The target was a YdhG-like domain-containing protein from Actinomycetes: MTTIDELVAGLDDERRETATRLCTLLDSALPEASARVYHGHPVWLDEARPVAGFKPFPRYVTFMIWNAEPIDDTSGTLVPGARMSTVKYAAAEEIDEALVRDWLARSAGVRGA

The starting binder was a 124-residue nanobody: QVQLVESGGGLVQAGGSLKVSCAASGRSLDYYDTAWFRQAPGKEREFVSGINIFGDTYYADSVKGRFTISRDNTKNTVSLQMDSLKPEDTAVYYCAATNDFDSDDFTESRFSYWGQGTQVTVSS

The two are predicted to dock like this:
């Protein structure tokens, strides 16, 4: 069973920096969540419900967030989906932490839907 | 908790097609791994097909290439399109869901939420 730390340690430098930034951000934004690797994806769960996660690819890291309704993302950064919204980060510098925290706060308002 | 109701079962001739659907209420299926199991008379319930929270799909060898699982987020449903049906596919088909992410297999015991089942009968 691979831990998140082990998965991240195995990435190339650019992917690892981005993934590390996301882990730090999600741990702080979701302090009550449990996190694990599931099918090769680090995922944060709120009482067994997936909230956020990411998947490293050779040239970017895809960040994903689960919600029952679309997140109102006025920045245009988030690619909307019916059940899951995504964004691709090619580098850690592309992560706007305040914006990600805002998305997570909006998704938390859609509980048990 | 999530509640599951299957529909779409019926009688179909061998070689035909049928689509069964599983409607969920109470919670979004986006938060669960979902699977179809089936049970023929006198046999153990067996895995048929599954779809995980990331959308990856899985199939038992006996149905691979003939069955297609899909999820419709707007209707909160999971469906199983069954093509090239054989008499051996005759069974009660059950929709099941799990939010137990400590395991990643499709064994029956991992699944906590079950529908009542829908009968599929394939005649010669």
């Amino acid at each position: 069973m691979t831990t998140i730390d082990e998965l991240v340690a195995g990435l190339d430098d650019e992917r690892r920096e981005t993934a590390t930034r996301l882990c730090t951000l999600l741990d702080s934004a979701l302090p009550e969540a449990s996190a694990r690797v599931y099918h090769g994806h680090p995922v944060w769960l709120d009482e067994a419900r997936p909230v956020a996660g990411f998947k490293p690819f050779p040239r970017y890291v895809t960040f994903m967030i689960w919600n029952a309704e679309p997140i109102d993302d006025t920045s245009g950064t988030l690619v909307p989906g019916a059940r899951m919204s995504t964004v691709k980060y090619a580098a850690a510098e592309e992560i706007d932490e305040a914006l990600v925290r805002d998305w997570l706060a909006r998704s938390a308002g859609v509980r048990g839907a | 908790q999530v509640q599951l109701v299957e529909s779409g079962g019926g009688l179909v001739q061998a070689g035909g097609s049928l689509k069964v659907s599983c409607a969920a209420s109470g919670r979004s299926l986006d938060y669960y791994d979902t699977a179809w199991f089936r049970q023929a008379p006198g046999k153990e319930r067996e895995f048929v097909s599954g779809i995980n929270i990331f959308g990856d799909t899985y199939y038992a060898d006996s149905v691979k290439g003939r069955f297609t699982i899909s999820r419709d987020n707007t209707k909160n449903t999971v469906s199983l399109q069954m093509d090239s049906l054989k008499p051996e596919d005759t069974a009660v088909y059950y929709c099941a869901a799990t939010n137990d992410f400590d395991s990643d297999d499709f064994t029956e015991s991992r699944f906590s939420y079950w529908g009542q089942g829908t009968q599929v009968t394939v005649s010669s």

The site lay across the target's strands and adjoining loops. It offered aromatic and aliphatic surface at Tyr38, His39, His41, Leu45, Pro50, Met64 and Trp66, along with the basic side chains of Arg36, Arg49, Lys55 and Arg83. Numbering is sequential along each chain and follows no antibody scheme. All structures and binding changes here were computed, not measured. Each variant was built on the best design so far, the reference, and compared with it. Substituted residues are the binder's, and the partners they touch are the target's.

The first variant combined Tyr58Asp and Phe101Ile. Tyr58 in CDR2 had only grazed His39, while Phe101 in CDR3 had packed against Tyr38 and Leu45 and made a backbone hydrogen bond to Arg36. Predicted affinity was compromised. The binder could not be placed reliably, perhaps because isoleucine covered that patch less well than a flat ring.

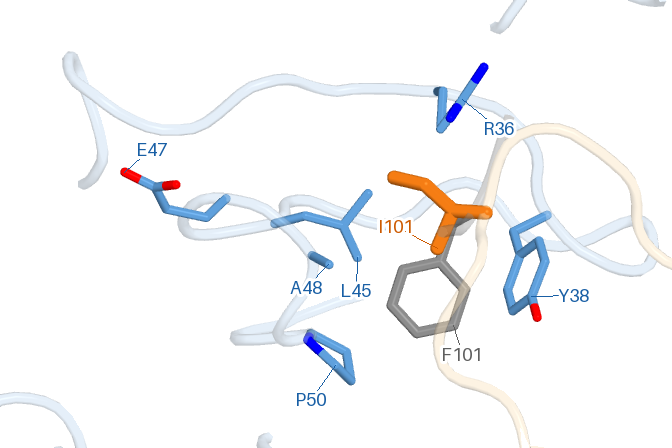
Phe101Ile near target Arg36, Tyr38 and Leu45, with the old side chain gray, the new one orange and target residues blue. Only one of the repeated predictions is pictured each time, with dashes for its possible hydrogen bonds; some don't hold up in repeat predictions, and the text doesn't count them.

Asp30Gln and Asp33Met replaced two CDR1 acids, the first salt-bridged to Arg83, the second hydrogen-bonded to and packed against Tyr38. With both adopted, the binder was predicted to bind far more loosely. No dependable pose emerged, and losing two polar anchors at once may explain that.

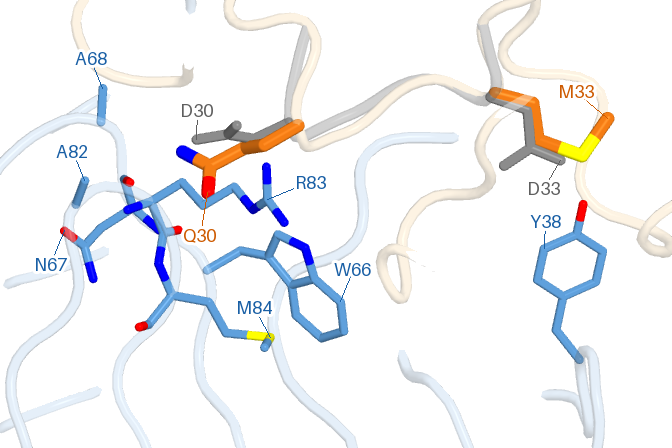
Asp30Gln and Asp33Met, laid onto the reference pose, near target Tyr38 and Arg83.

Asn52Met and Tyr58Arg altered CDR2, where Asn52 had rested on His39 and Tyr58 had brushed it. The modelled variant was seemingly a much weaker binder. Its position was uncertain; possibly the longer methionine fitted poorly against the histidine.

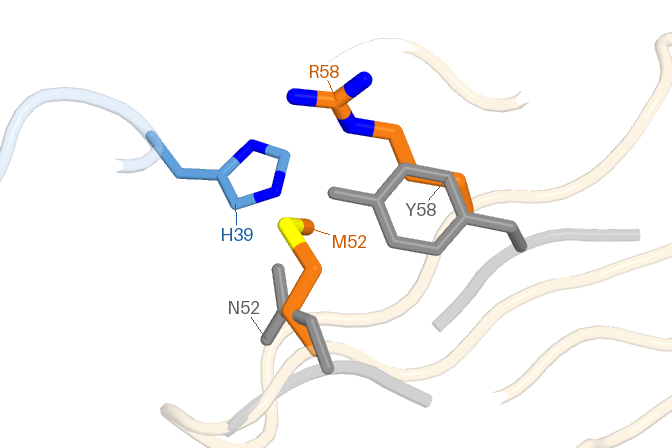
Asn52Met and Tyr58Arg beside target His39.

Asp33Phe removed the acid that bonded to Tyr38, and Asn99Asp charged a CDR3 residue lying against Ala48. The target was expected to find this a far looser partner. No convincing complex formed, and phenylalanine, like methionine, could not have replaced the carboxylate's hydrogen bond.

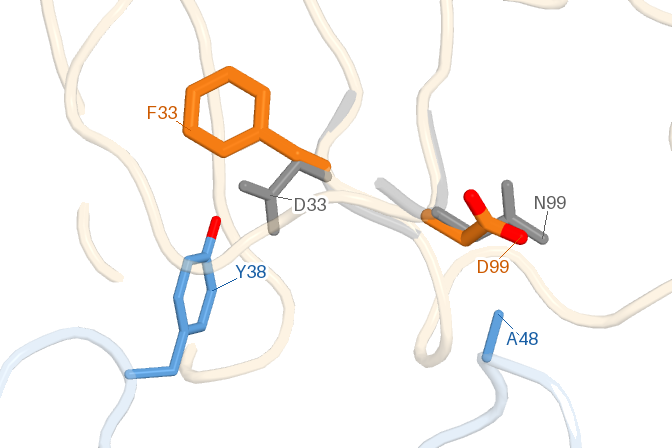
Asn99Asp and Asp33Phe, laid onto the reference pose, with target Tyr38 and Ala48.

Phe54Leu came with Ser103Arg. Phe54 in CDR2 had nestled among Tyr38, His39, His41, Met64 and Trp66, whereas Ser103 in CDR3 had scarcely reached Tyr38. Predicted binding deteriorated. The pose was unresolved, but leucine would plausibly underfill this aromatic pocket.

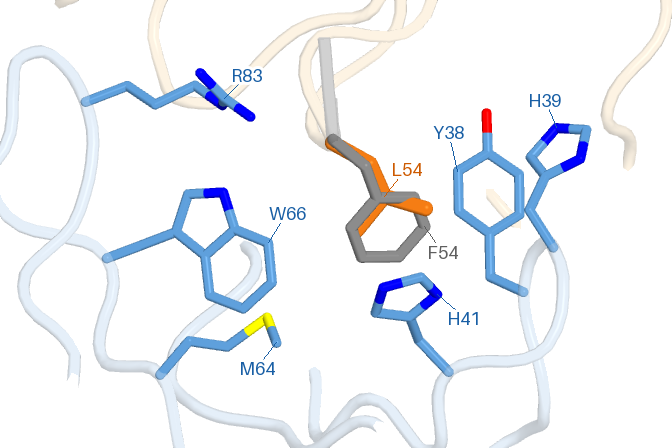
Phe54Leu among target Tyr38, His39, His41, Met64 and Trp66.

Phe101Leu and Arg110Tyr changed two CDR3 contacts with Tyr38, the ring that packed on it and an arginine that hydrogen-bonded to it. Computed affinity fell sharply. Again there was no trustworthy pose, and either loss could have been responsible.

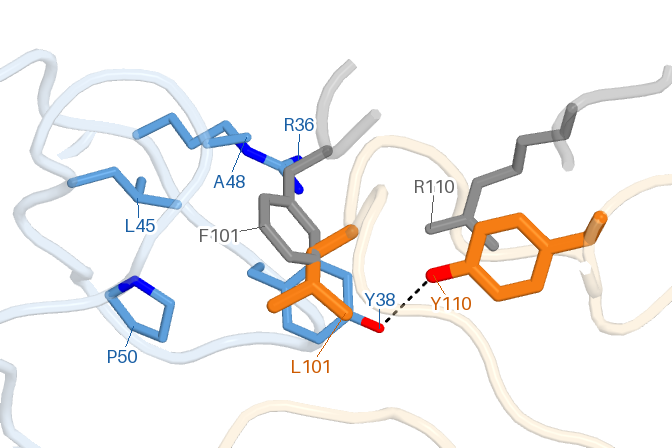
Phe101Leu and Arg110Tyr around target Arg36, Tyr38 and Leu45.

Tyr58Thr and Ser103Trp replaced residues that had only skimmed His39 and Tyr38, respectively. This variant was predicted to hold the target much more loosely. It could not be docked with confidence, which such faint contacts do not explain, though tryptophan may have lacked room. The starting design remained the reference.

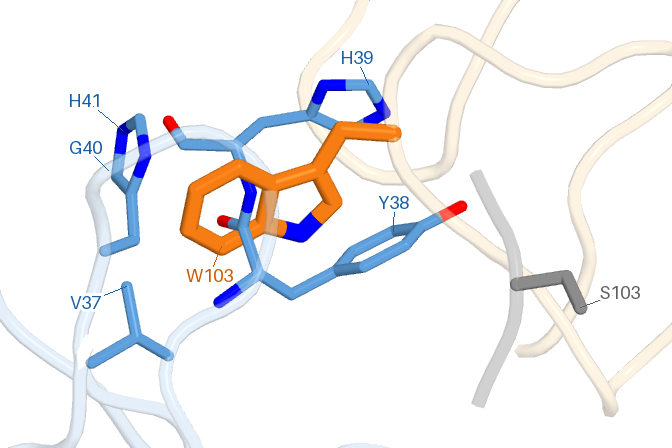
Ser103Trp, laid onto the reference pose, beside target Tyr38 and His39.

Asp30Asn neutralized the salt-bridge partner of Arg83, while Ile51Asp put an acid at a CDR2 position with no consistent target contact. In the modelled complex, this was seemingly a far stronger binder. Asn30 still packed against Arg83, and Asp51 took over the salt bridge. The arginine was probably better served by a charge at 51, though the two effects were not separated. This became the reference.

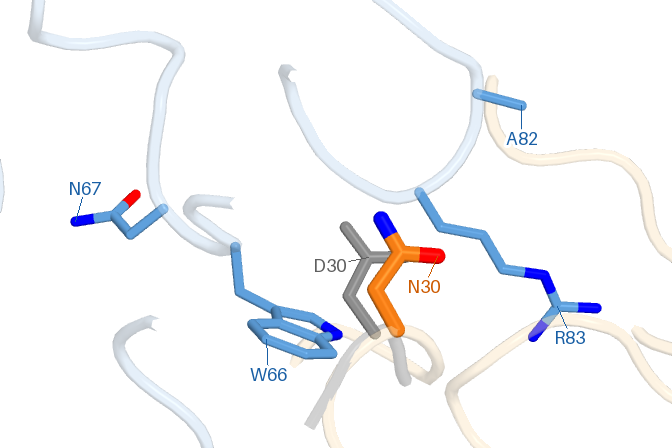
Asp30Asn near target Trp66, Ala82 and Arg83.

Asn30Asp restored the acid where asparagine had packed on Arg83, and Tyr58His changed the ring at the edge of His39. The target was predicted to find this a looser partner. Asp30 packed without regaining its salt bridge, and His58 made no lasting contact, although binder Ile53 gained a backbone hydrogen bond to Arg83. With Asp51 already engaging that arginine, a second acid may have been a burden.

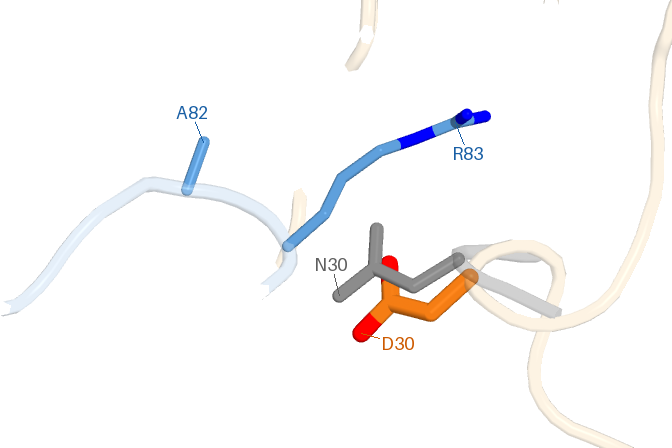
Asn30Asp beside target Ala82 and Arg83.

Tyr31Trp and Asn52His enlarged two contact residues. Tyr31 in CDR1 had lain against Arg49, Pro50 and Trp66, and Asn52 had packed on His39 while its backbone bonded to Arg83. Computed binding worsened. His52 kept its contacts, and both it and binder Asp104 gained hydrogen bonds to His39, but Trp31 retained only Arg49. The lost packing may have outweighed the new bonds.

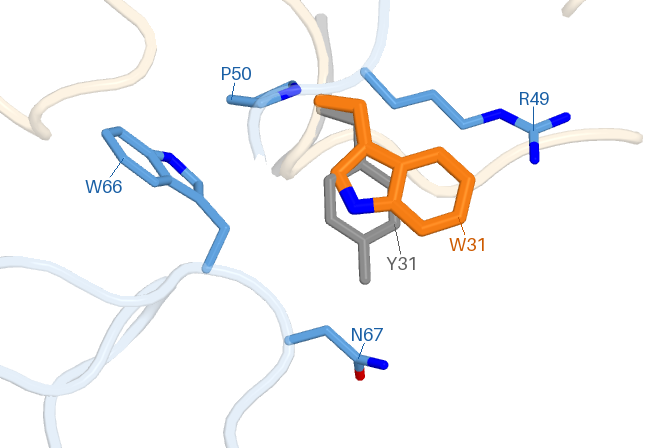
Tyr31Trp with target Arg49, Pro50 and Trp66.

Asn52His was then paired with Phe101Tyr, changing the residue on His39 and Arg83 and adding a hydroxyl to the ring on Tyr38 and Leu45. Predicted affinity was badly compromised. Both positions kept their partners and binder Asp104 again bonded to His39, so the contacts do not explain the drop.

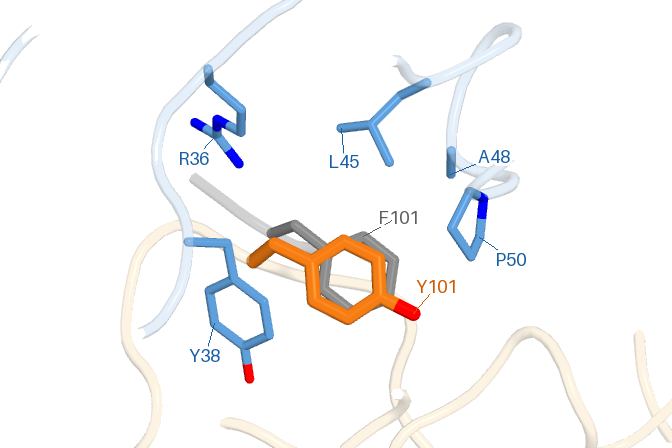
Phe101Tyr near target Arg36, Tyr38 and Leu45.

Asn52Asp charged that same neighbor of His39 and Arg83, and Asp102Glu lengthened the CDR3 acid salt-bridged to Arg36. With these in place, the binder was predicted to bind more tightly. Both kept their contacts. Elsewhere on the binder, Asp33 gained a hydrogen bond to His39, Asp56 a salt bridge to target Lys55, and Phe101 packing against Ala48. The gain may have come from a better seating against this basic surface. Both substitutions were carried forward.

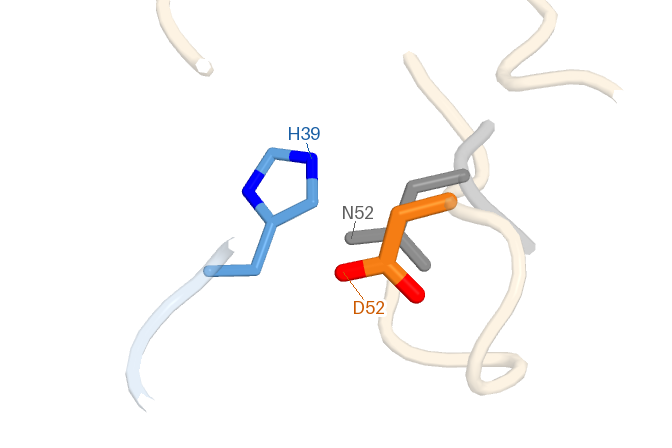
Asn52Asp beside target His39.

Asp33Ile and Asp104Gln removed two acids. Asp33 had hydrogen-bonded to Tyr38 and His39, and Asp104 in CDR3 had packed on both and bonded to the His39 backbone. The variant was modelled as a much weaker binder. Ile33 merely grazed Arg83, and Gln104 kept only packing on His39. CDR1 gained backbone bonds with Arg83, but binder Asp52 and Phe54 lost His39, and Ile53 lost Tyr38. The acids had probably held the binder in register over those two rings.

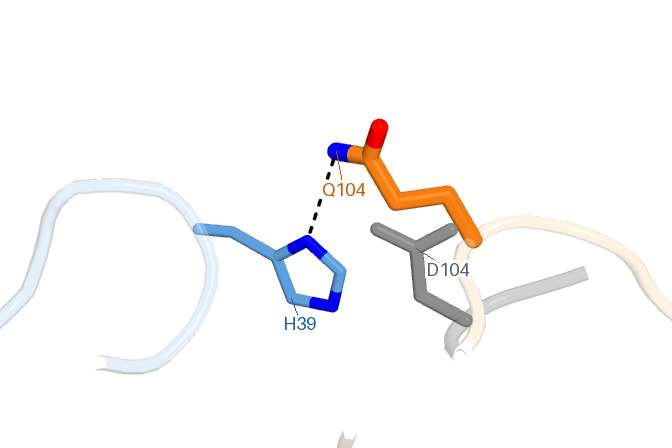
Asp104Gln beside target His39, with the reference laid onto the variant's pose.

Arg27Gln removed a CDR1 positive charge close to target Arg49. It came with Ile53Tyr in CDR2, where isoleucine had packed among Tyr38, Pro50 and Trp66 and made a backbone bond to the last. The target was expected to find this a far looser partner. No reliable pose was found. Relieving repulsion should help, so I suspect tyrosine was too large for the niche.

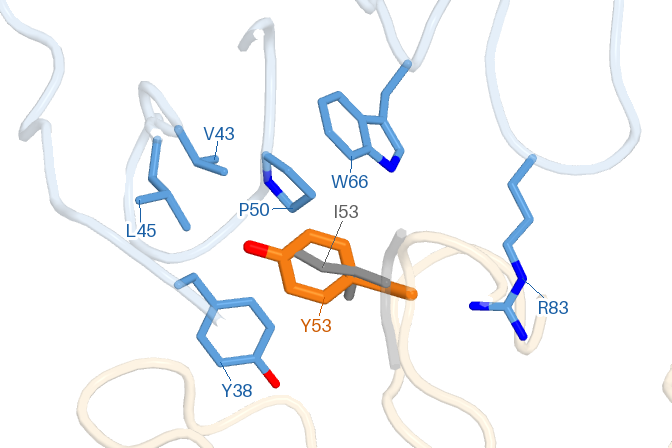
Ile53Tyr among target Tyr38, Pro50 and Trp66.

Gly55Thr added a side chain where CDR2 had just reached Arg83, and Tyr58His replaced a tyrosine that by now hydrogen-bonded to His39. Predicted binding improved. Thr55 hydrogen-bonded to Arg83, as did the backbones of binder Leu29 and Asn30, and binder Tyr31 packed on Trp66. His58 only brushed His39, so the fuller grip on Arg83 was the likelier cause. This variant became the reference.

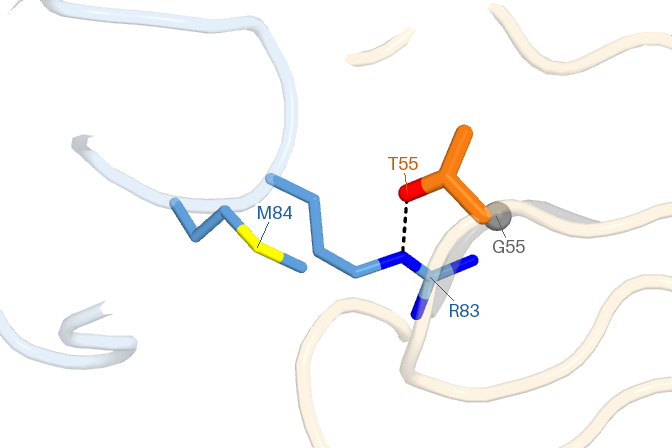
Gly55Thr near target Arg83 and Met84.

Asp51Trp replaced the acid paired with Arg83, and Phe54Leu shrank a ring whose pocket now also included Val43 and Lys55. Computed affinity dropped steeply. Trp51 found no stable partner, and Leu54 no longer packed on Tyr38, His39 or Lys55. Binder Thr55 and framework Arg71 also lost Arg83, and Tyr31 lost Trp66. Two anchors seem to have weakened together.

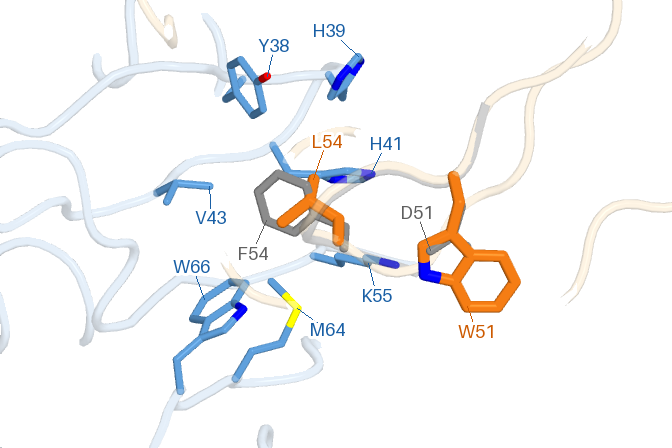
Phe54Leu and Asp51Trp, with target Tyr38, His39, His41, Lys55 and Trp66.

Asp51Ile and His58Tyr restored two starting residues, in place of the acid bridging to Arg83 and the histidine skimming His39. The binder was then predicted to bind more loosely. Tyr58 recovered its hydrogen bond, and binder Asn30 gained a backbone bond to Trp66. Ile51, however, made no steady contact, and binder Leu29, Asn30 and Asp52 lost their backbone bonds to Arg83. This suggested that the salt bridge had organized the network around that arginine.

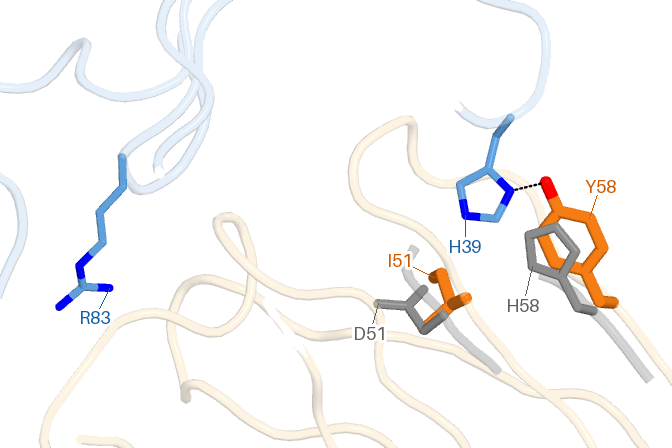
His58Tyr and Asp51Ile with target His39 and Arg83.

The best design carried Asp30Asn, Ile51Asp, Asn52Asp, Gly55Thr, Tyr58His and Asp102Glu. It had a confidently modelled interface and was predicted to bind far better than the starting nanobody: QVQLVESGGGLVQAGGSLKVSCAASGRSLNYYDTAWFRQAPGKEREFVSGDDIFTDTHYADSVKGRFTISRDNTKNTVSLQMDSLKPEDTAVYYCAATNDFESDDFTESRFSYWGQGTQVTVSS

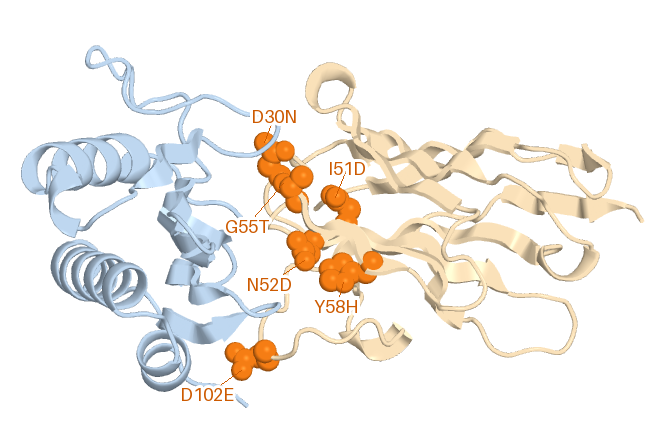
The final complex, with the target pale blue, the binder pale orange and side chains that differ from the start as orange spheres.

Because substitutions came in pairs, the lessons for single positions are inferences. The predictions favor surrounding target Arg83 with an acid at binder position 51, a neutral amide at 30, a small hydroxyl at 55 and backbone hydrogen bonds from CDR1 and CDR2. They favor carboxylates at binder 33, 52 and 104 around target Tyr38 and His39, with binder Arg110 also bonding to Tyr38, and acids at binder 102 and 56 facing target Arg36 and Lys55.

Between these polar anchors, the modelled fit favors binder Phe54 in the aromatic pocket, Ile53 and Tyr31 against target Pro50 and Trp66, and Phe101 over target Tyr38 and Leu45. The changes to avoid, by the same predictions, are hydrophobic residues at binder 33 or 51, larger side chains at 31, 52, 53 or 103, and replacement of either anchoring phenylalanine.